# Editing a nanobody against a Panagrolaimus short-chain dehydrogenase

The target is a short-chain dehydrogenase from an unclassified Panagrolaimus.

Target sequence, possibly a single domain: MSQKVAIITGASSGLGLHTAKKLFATGNYKLILACRDEIKTKNAIDEISRFDPTKNVDSLKFLKLDLNNQKSILSFVEEFKKDFDGLDVLINNAGIMRHPPQLQSVVLHISLG

Starting nanobody, numbered sequentially like the target: QVQLQESGGGLVQAGGSLRLSCAASGSLSSFIYTGWYRQAPGKEREQVAGILFKGRTNYADSVKGRFTISRDNDTVYLQMNSLKPEDTAVYYCAAGQGFIRRNGDSNAYWGQGTQVTVSS

Predicted complex (target, then binder):
Amino acid sequence: MSQKVAIITGASSGLGLHTAKKLFATGNYKLILACRDEIKTKNAIDEISRFDPTKNVDSLKFLKLDLNNQKSILSFVEEFKKDFDGLDVLINNAGIMRHPPQLQSVVLHISLG
Amino acid sequence: QVQLQESGGGLVQAGGSLRLSCAASGSLSSFIYTGWYRQAPGKEREQVAGILFKGRTNYADSVKGRFTISRDNDTVYLQMNSLKPEDTAVYYCAAGQGFIRRNGDSNAYWGQGTQVTVSS
């Protein structure tokens, strides 16, 4: 059975990081940490990988996403669609006041395709 | 732009050993993940082993206990012991910002491949 694909925004610290650890520990997801800060996310990936030593580290990936930058959102969506057939789960931990409709197109792609 | 170059492939009898090297033109520490992949004729490319920038590793079940991945600043290695005919494949080194999709990762860098042939 192929693993589900999940995008987690705001995953480099706090609640998002905790959520990423729990999903990693299930062993059921290819996890994409969609974050602005490369260094913080690289460190978060290492921390997540150590949370459950029994799970494969080939399920963790960083893709850059700045939710305050429209061009970044569009680039992220285009890059994701080029490299992935769809998205199973989207967890938005970066902020409750922003609802980027272009990111939702990735979710709709999975639902329709 | 980073270039990756594999070396150390060749012909070996079953039960033998080979050590593959993958040299990077820049530092591998700028990547989150470096891995070895292999593709046998008529088969899909499969992940063999991988290593995160801080040293956490993973292995395909088919090679666990026989293969060991390691790295230094600009080279990643694959020590292959107890080789079997089913290990025959072109072996590729790849580096990226996490897991690397076998056929469609636009953010990954790949080497040209090195042939490993294991005779019975």
């Amino acid at each position: 059975m192929s693993q589900k694909v999940a995008i987690i925004t705001g995953a480099s610290s706090g609640l998002g990081l905790h959520t990423a650890k729990k999903l990693f520990a299930t062993g059921n997801y290819k996890l994409i940490l969609a974050c602005r800060d490369e260094i913080k996310t690289k460190n978060a990936i290492d921390e997540i990988s150590r949370f459950d030593p029994t799970k494969n580290v080939d399920s963790l990936k960083f893709l850059k996403l700045d939710l305050n930058n429209q061009k970044s959102i569009l680039s992220f969506v285009e890059e994701f669609k080029k490299d992935f057939d769809g998205l199973d789960v989207l967890i938005n931990n970066a902020g409750i006041m922003r609802h980027p409709p272009q990111l939702q197109s990735v979710v709709l792609h999975i639902s329709l395709g | 732009q980073v270039q990756l170059q594999e070396s150390g492939g060749g012909l070996v009898q079953a039960g033998g050993s080979l050590r593959l090297s993958c040299a990077a033109s820049g530092s591998l520490s700028s990547f989150i993940y470096t891995g070895w992949y292999r593709q046998a004729p008529g088969k899909e490319r499969e992940q063999v082993a991988g290593i995160l920038f801080k040293g956490r590793t993973n292995y395909a079940d088919s090679v666990k206990g026989r293969f060991t991945i390691s790295r230094d600043n600009d080279t990643v290695y694959l020590q292959m012991n107890s080789l079997k005919p089913e290990d025959t494949a072109v072996y590729y080194c790849a580096a990226g910002q996490g897991f690397i999709r076998r056929n469609g990762d636009s953010n990954a860098y790949w080497g040209q491949g090195t042939q490993v042939t294991v005779s019975s």

All structures and binding effects described here are computed rather than measured.

## Arg56Val

Binder Arg56, in CDR2, hydrogen-bonds to the backbone of target Ser49 and Pro53 and rests against Val57. For this binder, Arg56Val is predicted to hinder binding severely. The variant cannot be placed reliably on the target, plausibly because valine has neither arginine's reach nor its side-chain hydrogen-bond donors. Arg56 stays.

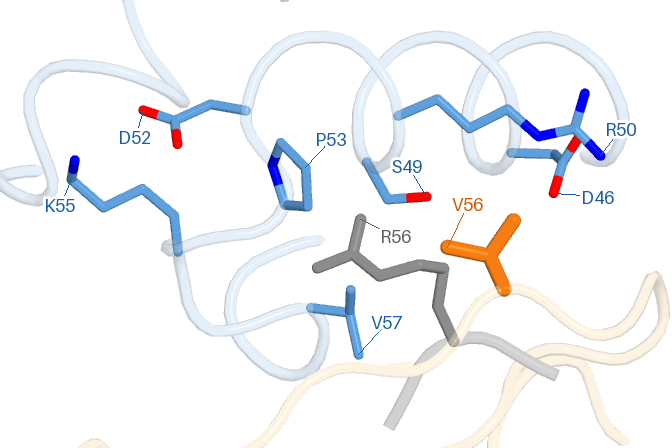
Arg56Val, with the old side chain gray, the new one orange, and target residues including Ser49, Pro53 and Val57 blue. In every panel, a dashed line is a polar contact in that particular model; the discussion ignores those that don't recur across predictions.

## Phe53Pro

Phe53, also in CDR2, lies against target Lys42 and Asp46. The predicted outcome of Phe53Pro is a large loss of binding. No dependable complex emerges; proline may both remove the ring's contact with the target helix and distort the binder's loop. The edit is dropped.

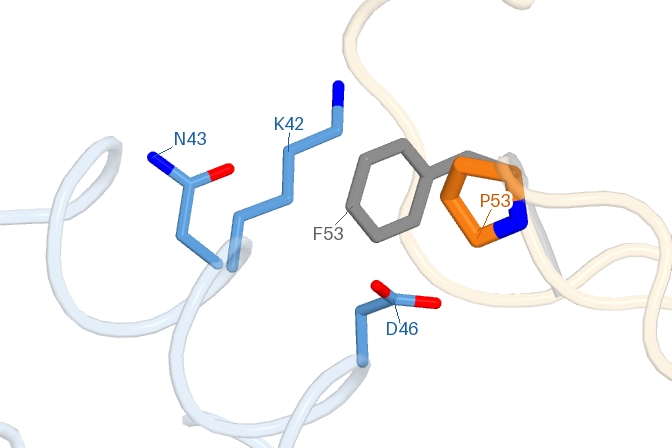
Phe53Pro, overlaid on the earlier pose, beside target Lys42, Asn43 and Asp46.

## Asn58Ser

CDR2 residue Asn58 touches the target loop at Asn56, Val57 and Asp58. Modelling Asn58Ser gives improved predicted binding, making this the best design so far.

Serine hydrogen-bonds to target Asn56 and the backbone of Val57, and binder Tyr33 gains contact with that valine. The shorter side chain seems to place its polar group at a better distance from the loop.

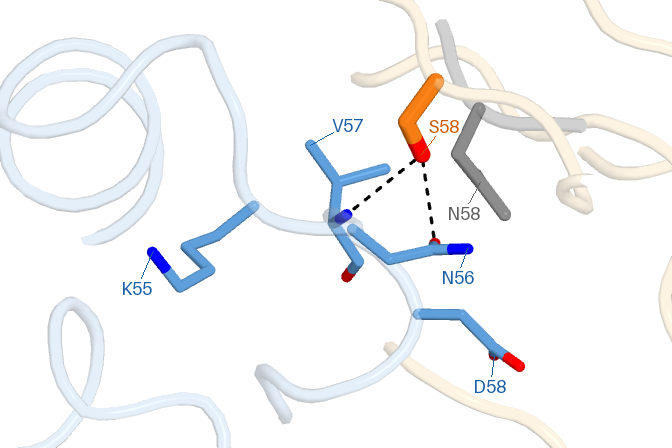
Asn58Ser beside target Asn56, Val57 and Asp58.

## Phe99Asp

Phe99, in CDR3, touches target Lys30, Ile32, Asp58 through Lys61, and Phe84, while its backbone hydrogen-bonds to Leu60 and Lys61. The Phe99Asp variant's affinity is estimated to be far lower than that of the best design so far. Its position on the target is uncertain, but a small carboxylate probably cannot cover this broad patch and is costly to strip of water. Phe99 stays.

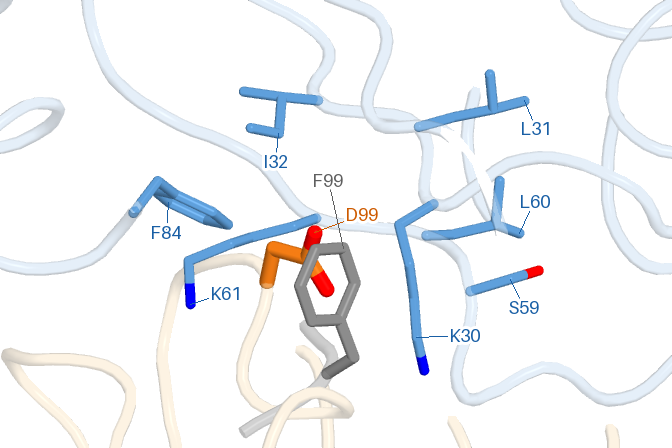
Phe99Asp, overlaid on the earlier pose, near target Lys30, Leu60, Lys61 and Phe84.

## Tyr33Leu and Asp105Lys

Tyr33, in CDR1, touches target Val57 and Asp58. Asp105, in CDR3, forms a salt bridge with target Lys61 but sits near the like charge of Asp83. In simulations, the variant with Tyr33Leu and Asp105Lys is predicted to bind more favorably than the best design so far, and both edits are carried forward.

Leu33 keeps the Asp58 contact, while Lys105 only grazes target Lys82 and Asp83. Binder Arg102 gains a salt bridge to target Asp58, and binder Arg101 and Asn107 gain hydrogen bonds to the target backbone, although Phe99 loses some packing. Relief of charge repulsion may contribute, but neither edit can be credited alone.

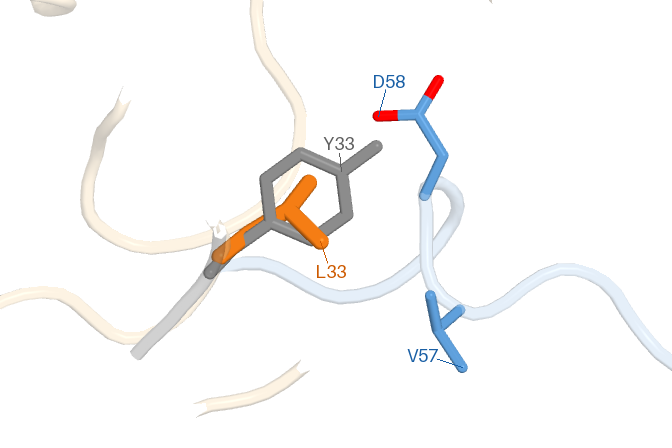
Tyr33Leu beside target Val57 and Asp58.

## Asn107Thr

CDR3 residue Asn107 hydrogen-bonds to target Glu79 and Asp83 and leans on Lys82. The Asn107Thr variant and the best design so far are predicted to bind about the same. Threonine keeps the Lys82 and Asp83 contacts but loses Glu79, while binder Tyr37 gains a hydrogen bond to target Asp58. These changes may offset each other, and Asn107 is retained.

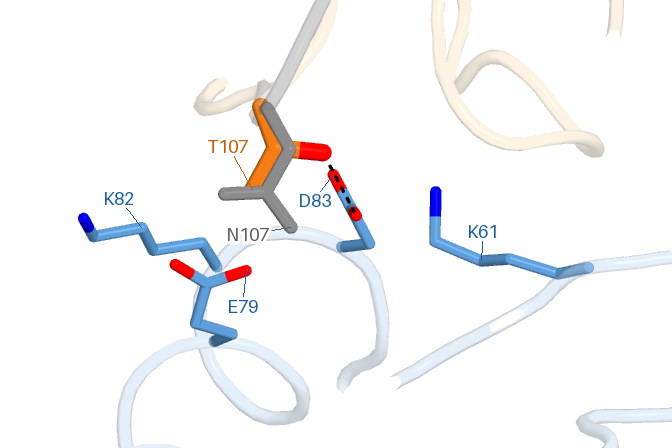
Asn107Thr near target Glu79, Lys82 and Asp83.

## Lys54Gly and Phe99Tyr

Lys54, in CDR2, hydrogen-bonds to target Asn43 and touches Asp46. Binder Phe99 now lies against target Lys30, Asp58, Lys61 and Phe84. Together, Lys54Gly and Phe99Tyr are predicted to be roughly binding-neutral.

Tyrosine reproduces phenylalanine's contacts, suggesting that the site accepts either ring, and the Gly54 backbone hydrogen-bonds to target Arg50. Neither edit is adopted.

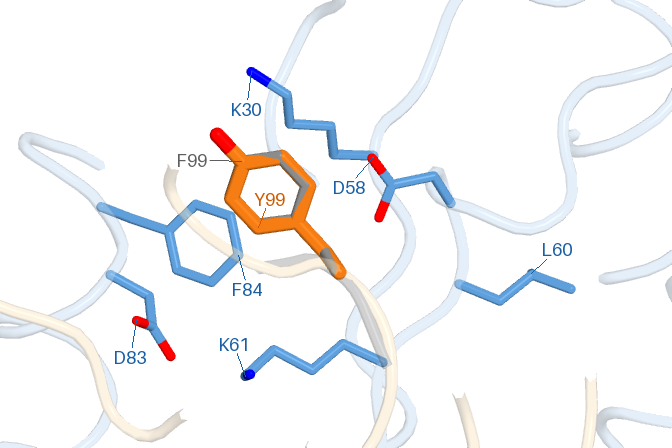
Phe99Tyr among target Lys30, Asp58, Lys61 and Phe84.

## Phe99Val and Asn107Arg

Phe99Val removes the binder's ring beside target Lys61 and Phe84, while Asn107Arg replaces the amide bonded to target Glu79 and Asp83. The computed outcome is a large loss of binding, with no trustworthy arrangement of the complex. Valine may be too small and arginine too long for these sites, but their effects cannot be separated. Both are discarded.

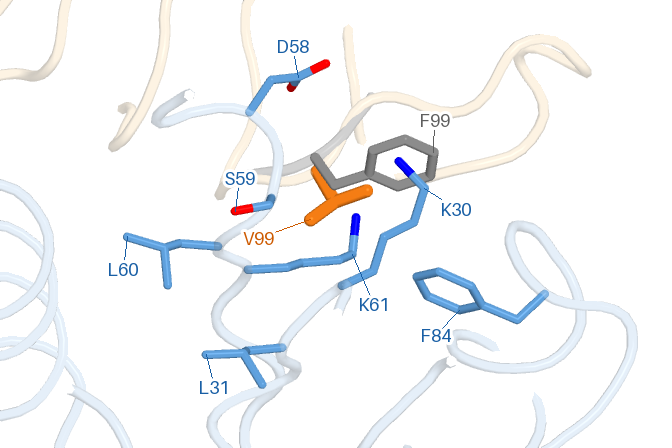
Phe99Val near target Lys30, Leu60, Lys61 and Phe84.

## Leu33Ser and Arg101Lys

Binder Leu33 touches target Asp58. Arg101, in CDR3, hydrogen-bonds to the backbone of target Lys82, rests on Asp83 and forms a salt bridge with Asp85. Modelling Leu33Ser with Arg101Lys gives greatly impaired predicted binding, so neither is kept.

The new contacts are uncertain. Lysine preserves the charge but not arginine's spread of hydrogen-bond donors, and serine offers less packing surface than leucine; either could matter.

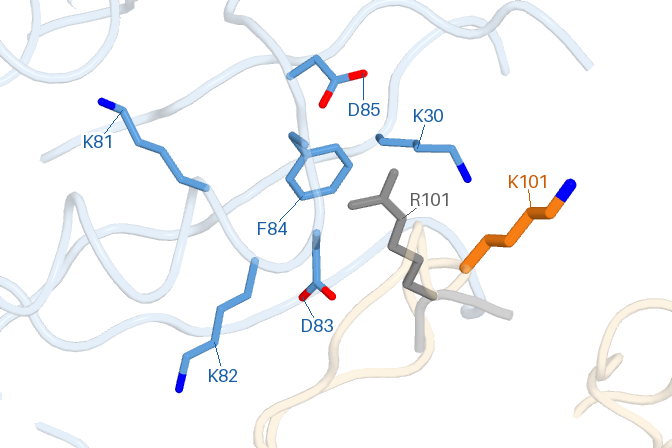
Arg101Lys near target Lys82, Asp83 and Asp85.

## Leu52Ser and Gly98Val

Leu52, in CDR2, nestles against target Ile45 and Val57, while Gly98, in CDR3, just brushes target Leu60 and Lys61. With Leu52Ser and Gly98Val, estimated affinity falls far below that of the best design so far, and no clear binding mode appears. Serine may give up a hydrophobic contact, or valine may crowd the target strand. The pair is dropped.

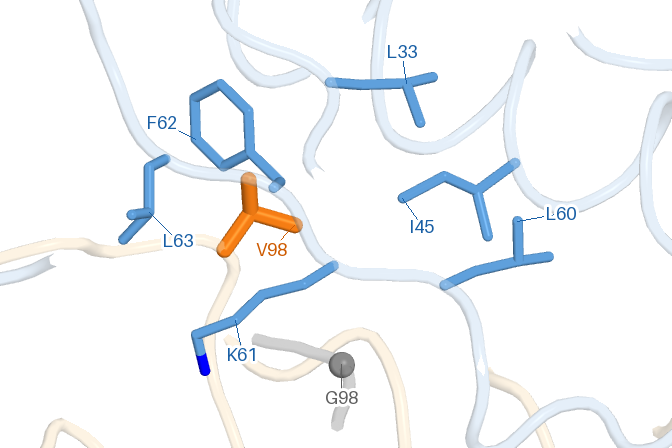
Gly98Val, overlaid on the earlier pose, beside target Leu60, Lys61 and Phe62.

## Arg56Gly

Binder Arg56 now hydrogen-bonds to the backbone of target Ser49, Asp52, Pro53 and Lys55. In simulations, the Arg56Gly variant is predicted to bind less favorably than the best design so far, and it is set aside.

Glycine makes only faint contact with target Ser49 and Val57, and binder Phe53 and Asn107 lose contacts too. As with valine, the likely cost is the missing guanidinium group, which suits the backbone carbonyls of a loop.

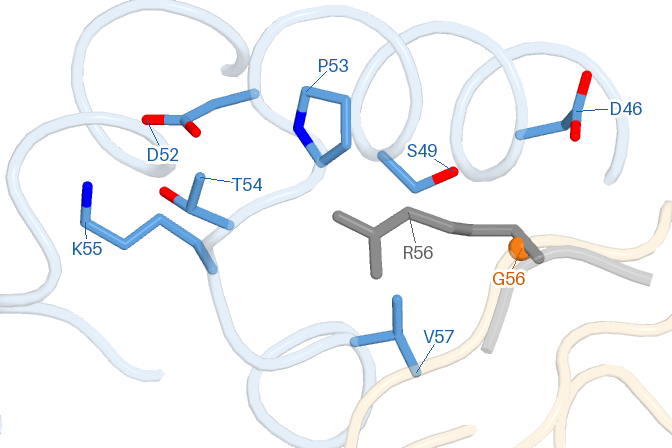
Arg56Gly near target Ser49, Asp52, Pro53, Lys55 and Val57.

## Lys54Gly

On its own, Lys54Gly removes the binder side chain that meets target Asn43 and Asp46. Compared with the best design so far, the variant is predicted to bind more weakly, so Lys54 stays.

Glycine scarcely reaches Asp46, the bond to target Arg50 seen earlier is absent, and binder Arg56 and Asn107 lose some hydrogen bonding. Lysine therefore seems useful here, and Phe99Tyr may have compensated for its loss in the earlier pairing.

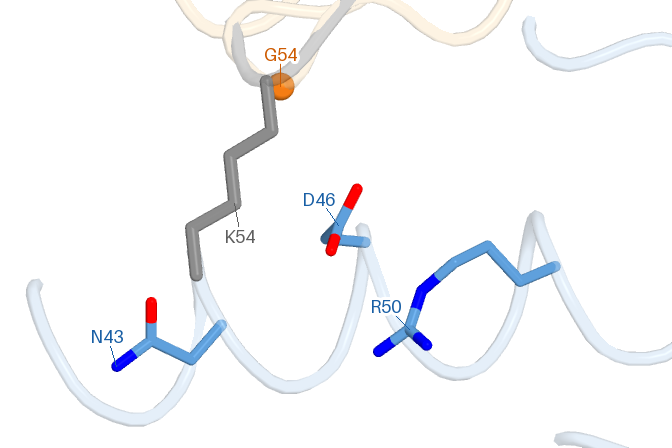
Lys54Gly beside target Asn43, Asp46 and Arg50.

## Phe53Gln and Phe99Glu

Phe53Gln replaces the CDR2 ring on target Lys42, and Phe99Glu replaces the CDR3 ring beside target Lys61 and Phe84. For this binder, the pair is expected to hinder binding severely. The complex cannot be modelled with confidence. Lost aromatic packing is a plausible cause, though this variant does not reveal each edit's share. Both phenylalanines remain.

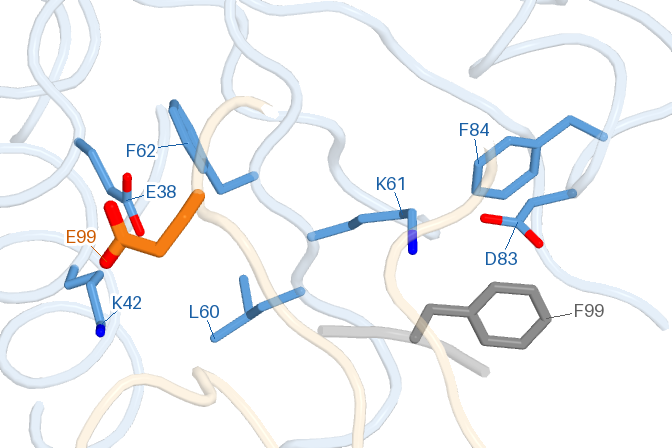
Phe99Glu, overlaid on the earlier pose, near target Leu60, Lys61 and Phe84.

## Ile32Asp and Arg101Tyr

Binder Ile32, in CDR1, sits against target Lys42, Ile45 and Phe62, while binder Arg101 pairs with target Asp85. The predicted outcome of Ile32Asp with Arg101Tyr is a large loss of binding, without a reliable placement. Aspartate brings charge to a largely hydrophobic patch and tyrosine cannot form the salt bridge, so both may contribute. Neither is kept.

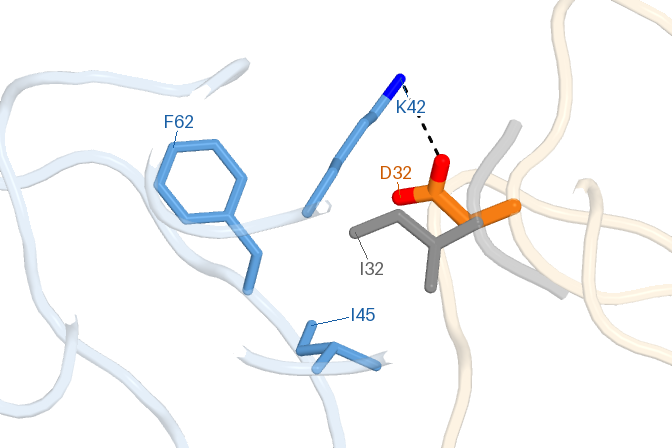
Ile32Asp beside target Lys42, Ile45 and Phe62.

## Phe99Glu

Here Phe99Glu alone replaces the binder ring that touches target Lys30, Asp58, Lys61 and Phe84. The model predicts greatly impaired binding and finds no settled pose, so this edit is damaging even without Phe53Gln and is rejected. The target's lysines might seem to invite an acid, but they probably serve here as a hydrocarbon packing surface, and target Asp58 may repel the charge.

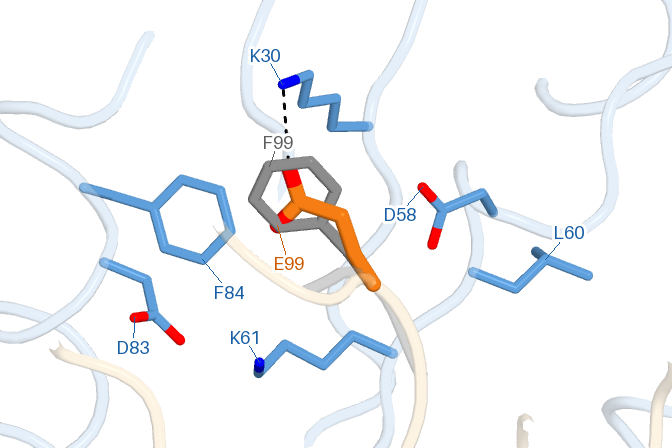
Phe99Glu among target Lys30, Asp58, Lys61 and Phe84.

## Phe99Leu

Phe99Leu offers the same target patch a side chain that is hydrophobic but not aromatic. The variant's affinity is estimated to be far lower than that of the best design so far, which stands.

Leucine keeps the ring's partners and the backbone hydrogen bonds, so local contacts alone do not explain the drop. However, binder Arg101 and Arg102 lose their salt bridges, and Arg101 comes near the like charge of target Lys30. The ring may help position the rest of CDR3.

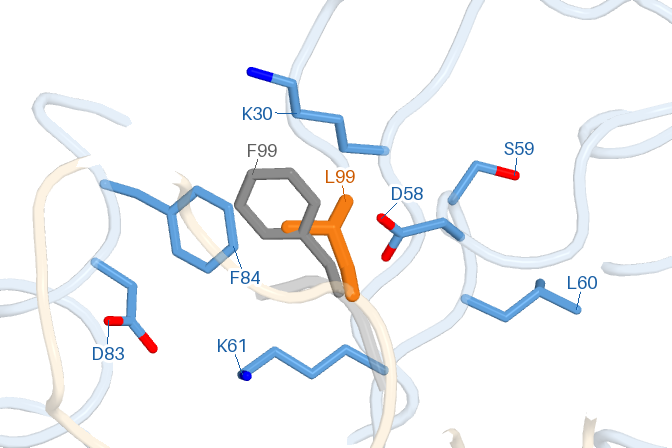
Phe99Leu among target Lys30, Asp58, Lys61 and Phe84.

## Gly98Tyr

Gly98Tyr adds a large ring where CDR3 skims target Leu60 and Lys61. In simulations, this variant is predicted to bind far less favorably than the best design so far, and it finds no convincing pose. Flanking binder residues Gln97 and Phe99 pair with the target strand through their backbones, so a bulky side chain between them may disrupt that pairing. This also fits the variant containing Gly98Val. Gly98 stays.

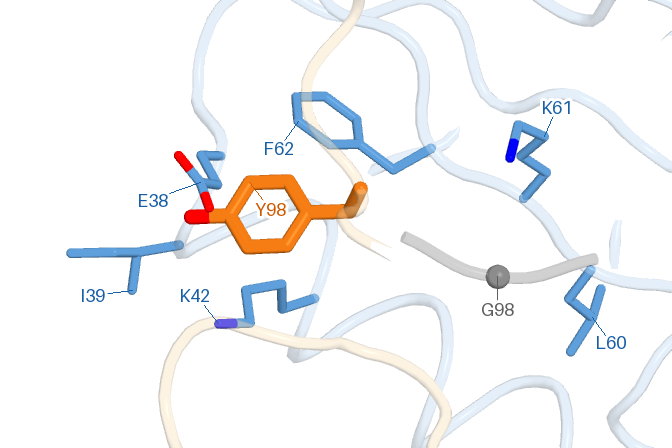
Gly98Tyr, overlaid on the earlier pose, near target Leu60, Lys61 and Phe62.

## Asn58Ser, Tyr33Leu and Asp105Lys together

The best design overall carries Asn58Ser, Tyr33Leu and Asp105Lys. It is predicted to bind far better than the starting nanobody, with a confidently modelled interface.

Final sequence: QVQLQESGGGLVQAGGSLRLSCAASGSLSSFILTGWYRQAPGKEREQVAGILFKGRTSYADSVKGRFTISRDNDTVYLQMNSLKPEDTAVYYCAAGQGFIRRNGKSNAYWGQGTQVTVSS

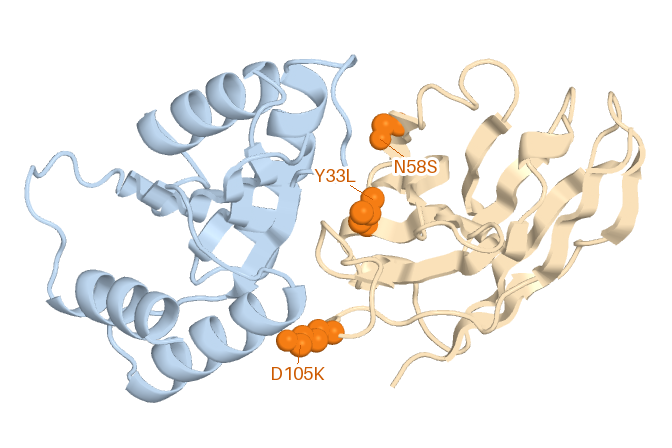
The final complex, with the target pale blue, the binder pale orange and the side chains changed by Tyr33Leu, Asn58Ser and Asp105Lys as orange spheres.

## What this target wants from a binder

The predictions favor a CDR3 that pairs backbone to backbone with target Leu60 and Phe62, with glycine at binder position 98 and an aromatic ring at 99. Phenylalanine serves there, and tyrosine appears tolerated. Nearby, binder Arg101 and Arg102 meet target Asp85 and Asp58, while position 107 accepts asparagine or threonine. Binder Leu33 and Lys105 are supported only as a pair.

In CDR2, the predictions favor arginine at 56 to reach the target's loop backbone, a small hydroxyl side chain at 58, and lysine at 54. Binder Ile32, Leu52 and Phe53 supply nonpolar packing around target Lys42, Ile45 and Val57, although the evidence for positions 32 and 52, as for 101, comes from paired edits.

The binder changes predicted to be best avoided are acidic or aliphatic residues at 99, bulk at 98, proline at 53 and a shortened side chain at 56.